Side-chain swaps in a minibinder for phosphopantetheine adenylyltransferase

The target is phosphopantetheine adenylyltransferase from Methylococcus capsulatus.

Target sequence: MNVTAIYPGTFDPITLGHADLVGRASRIFDRVILAVAESKAKTPLFDFGERLALAREAVAEMPNVEVVGFNSLLVDCARTHGATVILRGLRAVSDFEFEFQMAGMNRSLGPEIETIFLTPGESYAFLSSSVIREIAKFGGDVSAFVPGHVRAALMRKFAGSG

Starting binder, the first template: MSYLERIVGKEEGKILLEEFFIYDPEDMDEEELKKKSEKIYEIIKERIPDTKKGKLLKMGANAFKMLVQFGIYDERLKQVYLMMREIAKQ

The predicted pose of the binder on its target:
């Protein structure tokens, strides 16, 4: 039985923590859909097209990973792409209650779809896109936390803001 | 008829659906999000019985309120909102 998993997020930007999780998932599941949310409640650093492009390059060497956009209910996106697994990362203890509640709601809306959690690799346990955006905003070196092309994109975004 | 209309009455249910669940949270500023998340939580806690769907709506209302209180405005916020809306309309 071929299992397709969907890994949703804003990815503003995609990090080495995200890439690590997707890489591990690509070895577990037959196909992985990296689903980039088209928008979020606050203005993202990178627009939707930029976030798609950054994500696609980050996973370009993973042949069973496909990057898509979505702006719908996640279970509907999963159905569209034939996914029966929703992948979520658990980075911190504080995430667990929210992720548990979200998983319960998604199970009610799509009972054929299971939520599965992966923990971060040790190097990425405290890594988030928001922390990376803050470090880059103040000129800090993010080389250890993002792919090279993402680092370059971050530098370009903040070159004019000083 | 939506779940919310069946629980609180057709007229009130329509008003609540329009007031709380028609709008995209991405079009709201932080002040609106704080007010709406708190108001949604209060109404669902007060008016919705502890049925299977009612418990899910209460979980969603709590998750939405907590995400807004912690300043978490990524895709999770929209997803919780959409899930609540879908359950409320069933």
């Amino acid at each position: 039985m071929n299992v397709t998993a969907i890994y949703p997020g804003t990815f503003d930007p995609i990090t080495l923590g995200h890439a690590d999780l997707v890489g591990r998932a690509s070895r577990i599941f037959d196909r992985v859909i990296l689903a980039v949310a088209e928008s979020k409640a606050k203005t993202p650093l990178f627009d939707f097209g930029e976030r798609l492009a950054l994500a696609r390059e980050a996973v370009a060497e993973m042949p069973n990973v496909e990057v898509v956009g979505f702006n719908s209910l996640l279970v509907d996106c999963a159905r569209t792409h034939g996914a029966t697994v929703i992948l979520r990362g658990l980075r911190a203890v504080s995430d667990f209650e929210f992720e548990f509640q979200m998983a319960g709601m998604n199970r009610s809306l799509g009972p054929e779809i299971e939520t599965i959690f992966l923990t971060p690799g040790e190097s990425y346990a405290f890594l988030s896109s928001s922390v990376i955006r803050e470090i880059a905003k103040f000129g800090g070196d993010v080389s250890a936390f993002v792919p090279g092309h993402v680092r370059a994109a971050l530098m370009r975004k903040f070159a004019g803001s000083g | 008829m939506s779940y919310l209309e069946r629980i609180v009455g057709k007229e009130e249910g329509k008003i609540l659906l329009e007031e709380f669940f028609i709008y995209d949270p991405e079009d709201m500023d932080e002040e609106e999000l704080k007010k709406k998340s708190e108001k949604i939580y209060e109404i669902i806690k007060e008016r919705i019985p502890d049925t299977k769907k009612g418990k899910l709506l209460k979980m969603g209302a709590n998750a939405f309120k907590m995400l807004v209180q912690f300043g978490i405005y990524d895709e999770r916020l929209k997803q919780v909102y959409l899930m609540m809306r879908e359950i409320a309309k069933q």

All structures and binding outcomes here are computed, and none has been measured.

What does E30Q+R76L do to the binder? E30 only grazes target K42, while R76, on helix 5, forms a salt bridge with target E99, touches M102 and lies near the like charges of R88 and R91.

Prediction: Predicted affinity falls sharply, and the template stays. Q30 still grazes target K42, and L76 rests on target F98. Losing the salt bridge probably costs more than escaping the nearby positive charges saves.

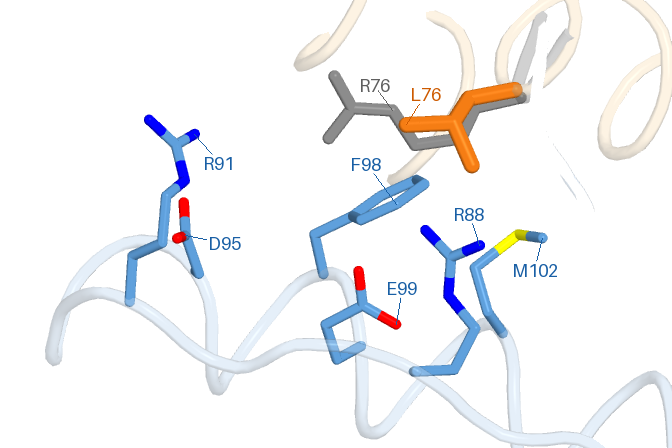
R76L near target R88, F98, E99 and M102, with the old side chain gray, the new one orange and target residues blue. Dashes in these pictures mark polar contacts in a single prediction; the text counts only contacts that most of the models share.

How does V68I+I87F fare? V68 has no lasting contact with the target, and I87, on helix 5, touches target L109.

Prediction: The modelled interface improves, and this variant becomes the template. I68 stays out of contact, but F87 spreads across target M105, S108 and L109, and binder E30 gains a salt bridge with target K42. The larger ring plausibly covers this mostly nonpolar patch better.

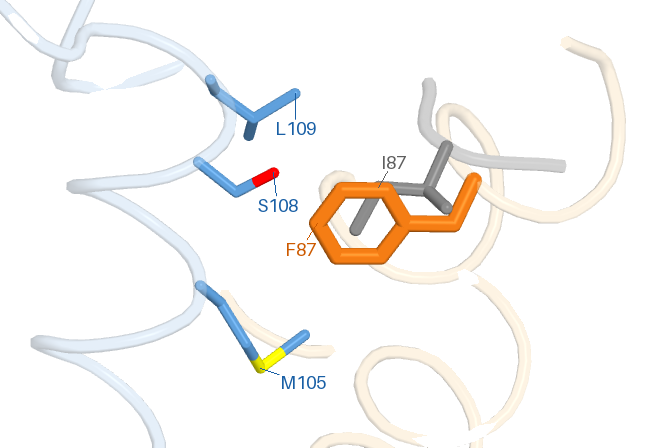
I87F beside target M105, S108 and L109.

What follows from P25L+E30K+M66L+D74L? Loop residues P25 and D74 brush target A41, D74 also skimming T10 and K40. E30 pairs with target K42, and M66 lies against target E97 and F98.

Prediction: The set is predicted to be very harmful and is dropped. The variant has no reliable placement on the target, so its contacts cannot be read. Putting lysine opposite target K42 is one suspect among the swaps.

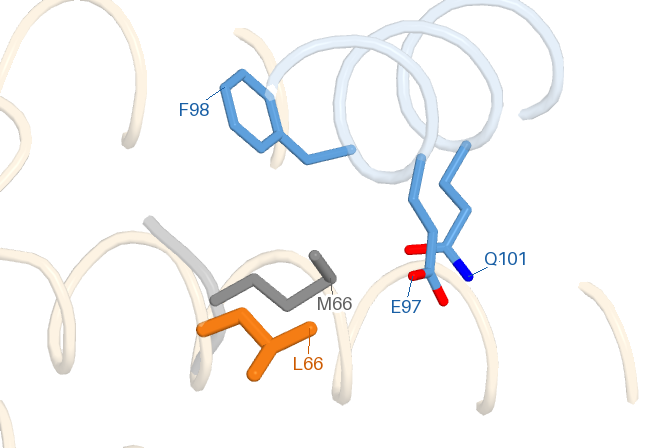
M66L near target E97, F98 and Q101, with the variant overlaid on the template's pose.

What about F70Y+D74V? Binder F70, on helix 4, leans on target F98, and D74 lightly touches target T10, K40 and A41.

Prediction: Predicted affinity falls steeply, again without a trustworthy pose, so the template is kept. This variant and the previous one both replace D74 with a nonpolar residue. The aspartate may help shape the loop leading into helix 5, though neither variant isolates it.

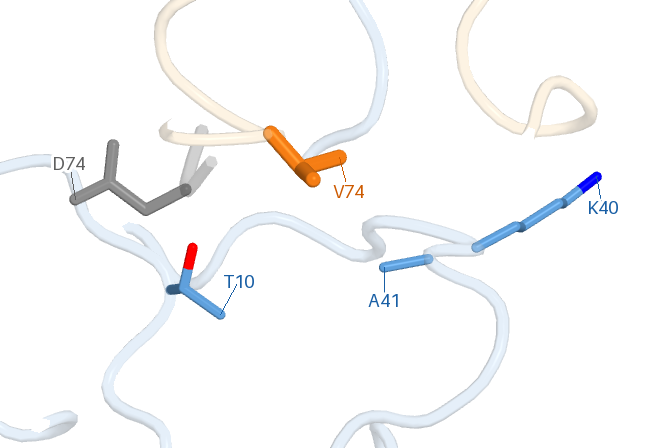
D74V near target T10, K40 and A41.

Where does P25I+R76F lead? P25 grazes target A41, while R76 touches target R88 and M102 and pairs with E99.

Prediction: The modelled interface deteriorates badly, and the variant is set aside. I25 is out of contact. F76 fits against target R88, F98, E99 and M102 but cannot form a salt bridge, and binder N62 loses its hydrogen bonds to target E97 and Q101. As with leucine, nonpolar contact seems a poor substitute for the charge pair.

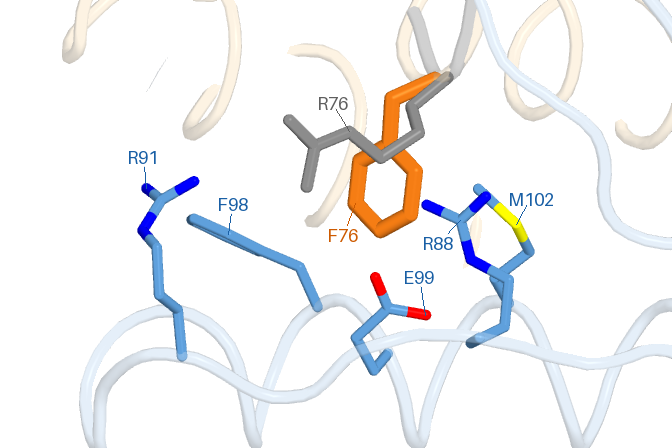
R76F among target R88, F98, E99 and M102.

What is the effect of E42K+M66K? Binder E42 does not engage the target, and M66, on helix 4, touches target E97 and F98.

Prediction: The pair is predicted to be harmless but brings no clear gain, so the template stands. The new lysine at 42 is also out of contact. K66 gives up target F98 and forms a salt bridge with E97, apparently an even trade.

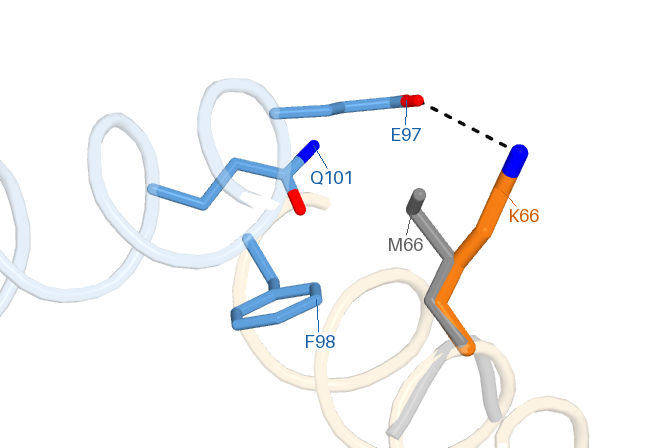
M66K beside target E97, F98 and Q101.

How does the binder respond to Y73R+E86P? Loop residue Y73 lies against target A41 and K42, with a backbone-to-backbone hydrogen bond to A41. E86 touches target L73.

Prediction: Predicted affinity falls a long way, and neither swap is kept. R73 merely brushes target A41, P86 loses contact, and the salt bridge from binder E30 to target K42 disappears. Arginine probably suits a lysine neighbour poorly, and proline, lacking a backbone NH, may disturb helix 5.

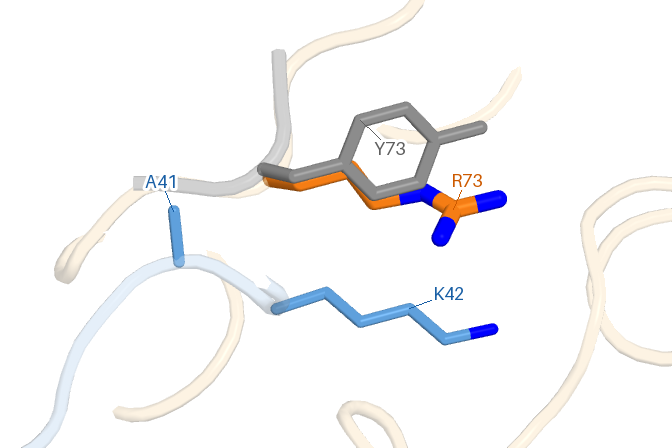
Y73R next to target A41 and K42.

What comes of M59I+K78F? M59, on helix 4, touches target Q101 and G104, and K78 hydrogen-bonds to target S39.

Prediction: Predicted affinity holds about level, and the template is unchanged. I59 meets target Q101 and M105, while F78 rests against S39. Added packing along helix 5 may offset the hydrogen bonds lost by binder K78 and N62.

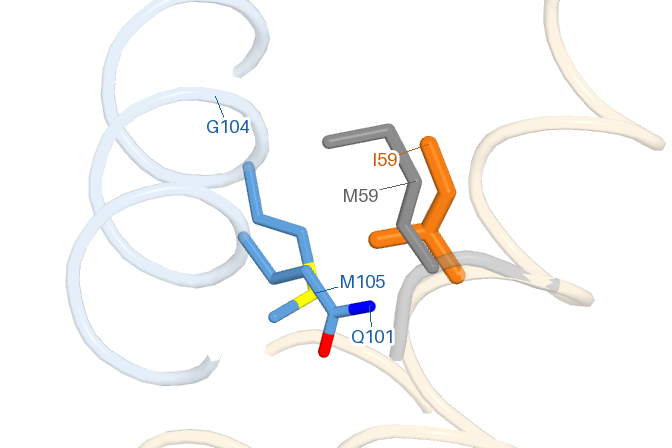
M59I near target Q101, G104 and M105.

What happens with D24E+A63V+F70R+E75Y? D24 makes no lasting contact, A63's backbone hydrogen-bonds to target Q101, and binder F70 leans on target F98. E75, early in helix 5, touches target G9 and A37, hydrogen-bonds to T10 and forms a salt bridge with R88.

Prediction: Predicted affinity rises, and the whole set enters the template. E24 remains out of contact, V63 nestles against target F98, Q101 and M102, and R70 hydrogen-bonds to the backbone of target S94. Y75 lies along target P8, G9, A37 and R88, hydrogen-bonding to R88 and, through its backbone, to T10. Fuller packing at 63 and 75 is a plausible cause, but the credit cannot be divided.

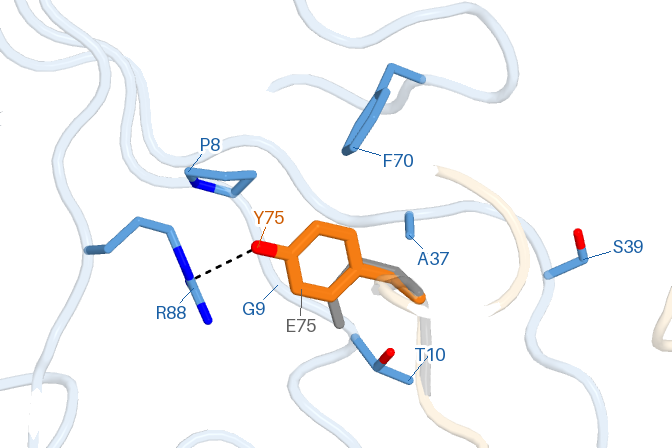
E75Y among target P8, G9, T10, A37 and R88.

How does R70I+D74P turn out? R70 hydrogen-bonds to the backbone of target S94, and D74 skims target T10 and K40.

Prediction: These swaps are predicted to be strongly harmful and are discarded. Neither new residue holds a target contact, and binder E26 loses its hydrogen bond to target S39. Isoleucine cannot replace arginine's hydrogen bond, and proline may distort the loop that D74 appears to support.

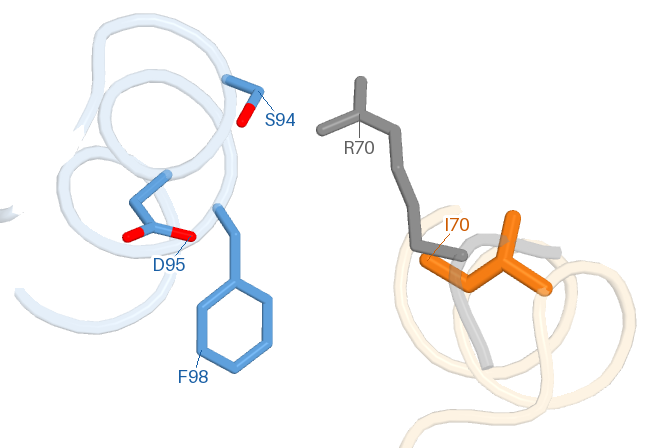
R70I near target S94, D95 and F98.

What does F20M+S37A do? Binder F20, on helix 2, and S37, on helix 3, have no persistent contact with the target.

Prediction: The modelled interface improves, making this the new template. Neither new residue reaches the target, and binder M59 loses its contact with target M105, so the contacts do not explain the gain.

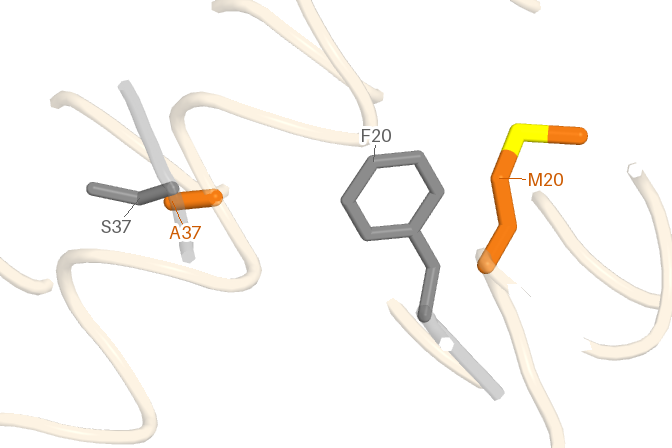
F20M and S37A, with no target residue close enough to be drawn.

What is expected of R70Y+Q79T? R70 bonds to the backbone of target S94. Q79, on helix 5, hydrogen-bonds to the backbones of target S72 and L74 and touches L73 and L74.

Prediction: Predicted affinity falls, and the template is retained. Y70 leans on target F98 and T79 on M102, with the hydrogen bonds of both old side chains gone. Threonine is probably too short to reach the backbone groups that glutamine meets.

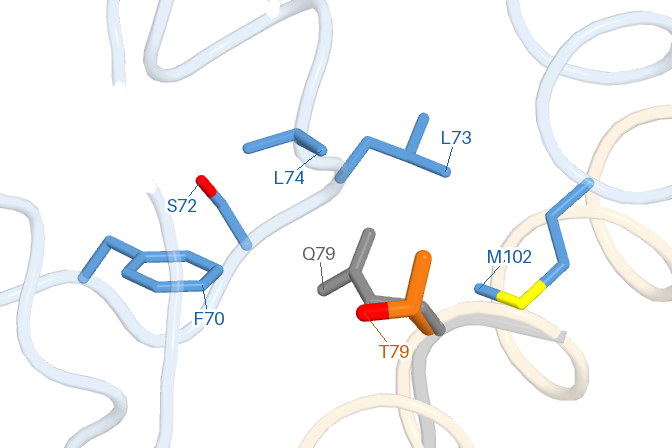
Q79T near target S72, L73, L74 and M102.

How does E19M+E26D+Y75E+R76N compare? E19 is out of contact, and E26 hydrogen-bonds to target S39. Y75 lies along target P8, G9, A37 and R88, while R76 pairs with target E99 and touches F98 and M102.

Prediction: The combination is predicted to be harmful and is not adopted. M19 makes no contact, and the shorter D26 only grazes target A41. E75 touches target A37 and F70 without regaining its original bonds to T10 and R88. N76 hydrogen-bonds to target R88 and keeps M102, but the salt bridge is gone. Any of these losses could contribute.

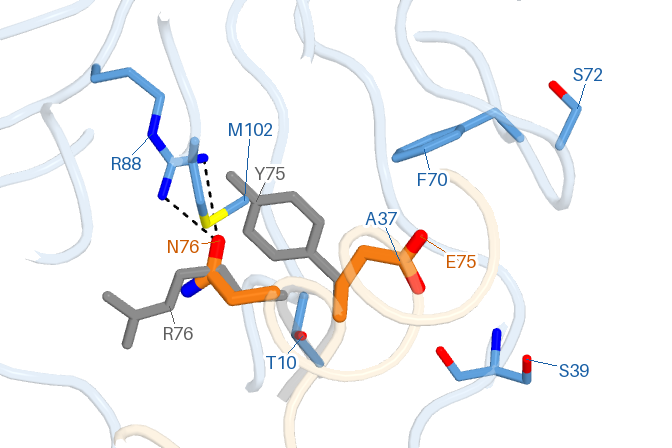
Y75E and R76N near target T10, A37, F70, R88 and M102.

What results from P25V+L56I+V63I+Y73D? P25 brushes target A41, L56 touches target S108, and V63 sits against target F98 and Q101. Y73 holds target A41 and K42.

Prediction: The modelled interface deteriorates severely, leaving the template in place. V25 and D73 are out of contact, I56 just reaches target M105, and I63 shifts to target Q101, M102 and M105. Binder E26, E30 and Y75 lose polar links to target S39, K42 and T10. Removing Y73 may loosen this whole edge, although every variant that replaces P25 has also fared badly.

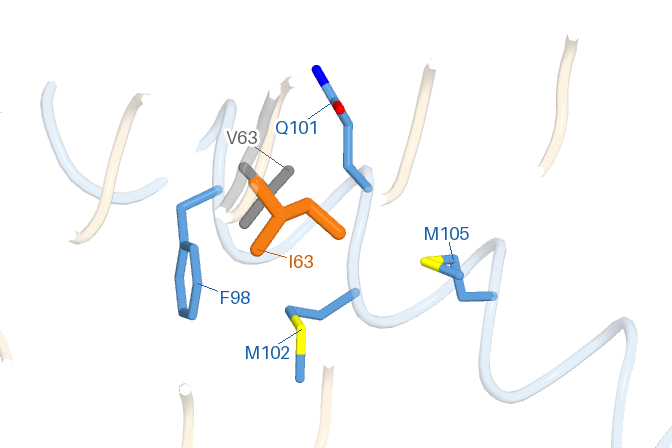
V63I beside target F98, Q101, M102 and M105.

What does M59N+Q79M bring? M59 touches target Q101, and Q79 hydrogen-bonds to the backbones of target S72 and L74.

Prediction: Predicted affinity falls, so the swaps are not carried forward. N59 still touches target Q101. M79 lies against target F70, S72 and L73 but has no amide for hydrogen bonding. Together with the threonine variant, this suggests that position 79 needs both reach and polarity.

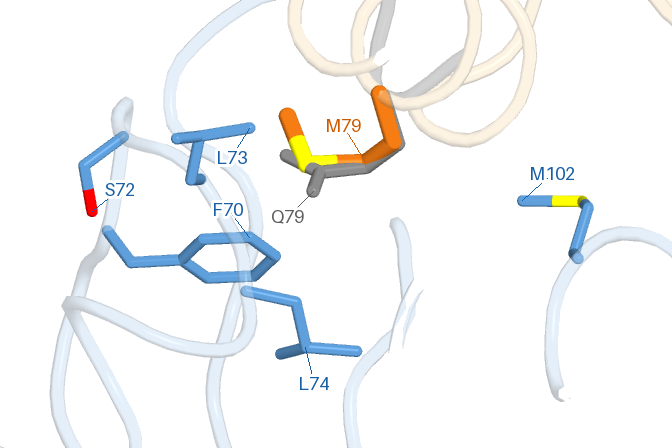
Q79M among target F70, S72, L73 and L74.

How does L33F+V63Y+M83F+F87A fare? L33 grazes target A41, and V63 touches target F98 and Q101. M83 sits among target L73, M102, M105, N106 and L109, while F87 covers target M105, S108 and L109.

Prediction: The swaps are predicted to be highly harmful and are left out. F33 and A87 make no lasting contact, F83 keeps only target M105 and L109, and Y63 extends over target F98, Q101, M102 and M105. A rigid ring probably fits position 83 less well than flexible methionine, and alanine leaves the neighbouring patch uncovered.

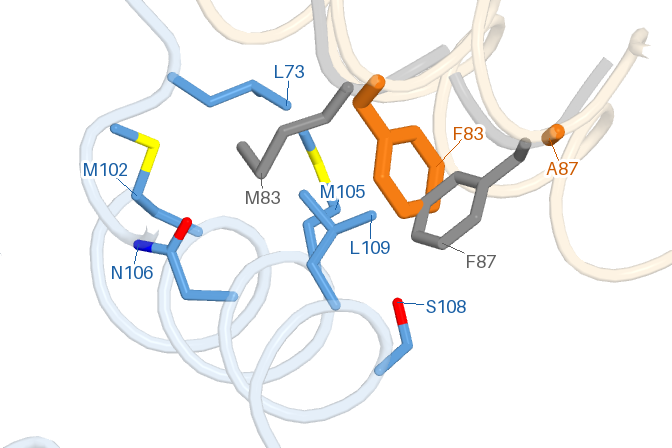
M83F and F87A near target L73, M102, M105, S108 and L109.

The best design carries F20M+D24E+S37A+A63V+V68I+F70R+E75Y+I87F. Its predicted affinity is far above that of the starting binder, and its interface is modelled with confidence.

Final sequence: MSYLERIVGKEEGKILLEEMFIYEPEDMDEEELKKKAEKIYEIIKERIPDTKKGKLLKMGANVFKMLIQRGIYDYRLKQVYLMMREFAKQ

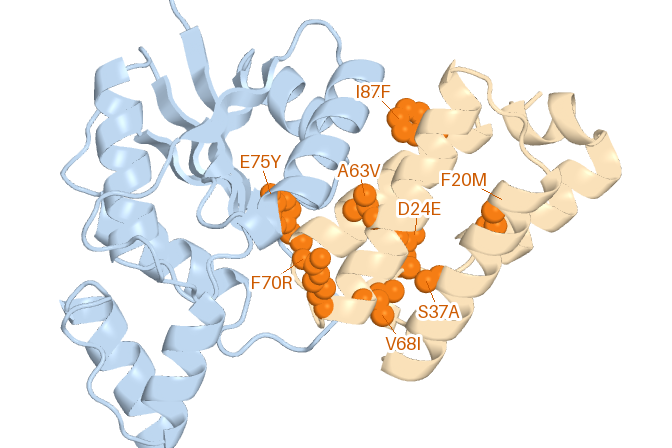
The final complex, with the target pale blue, the binder pale orange and side chains that differ from the start as orange spheres.

For this target, the predictions favor nonpolar cover of the helical face from F98 to L109, supplied by binder V63, flexible M83 and aromatic F87. On helix 5 they also favor tyrosine at 75 against target P8, G9 and R88, arginine at 76 to pair with target E99, and glutamine at 79 to bond with the backbones of target S72 and L74. Binder E26, Y73 and E30 hold the target loop from S39 to K42, and R70 reaches the backbone of target S94. Binder positions 59, 66 and 78 appear more tolerant.

The predictions argue against giving up the charge at binder 76 or the amide at 79, putting a charged residue at 73, shrinking 87, and replacing P25 or D74 with the nonpolar residues tried. Because every variant combines swaps, each of these preferences remains an inference.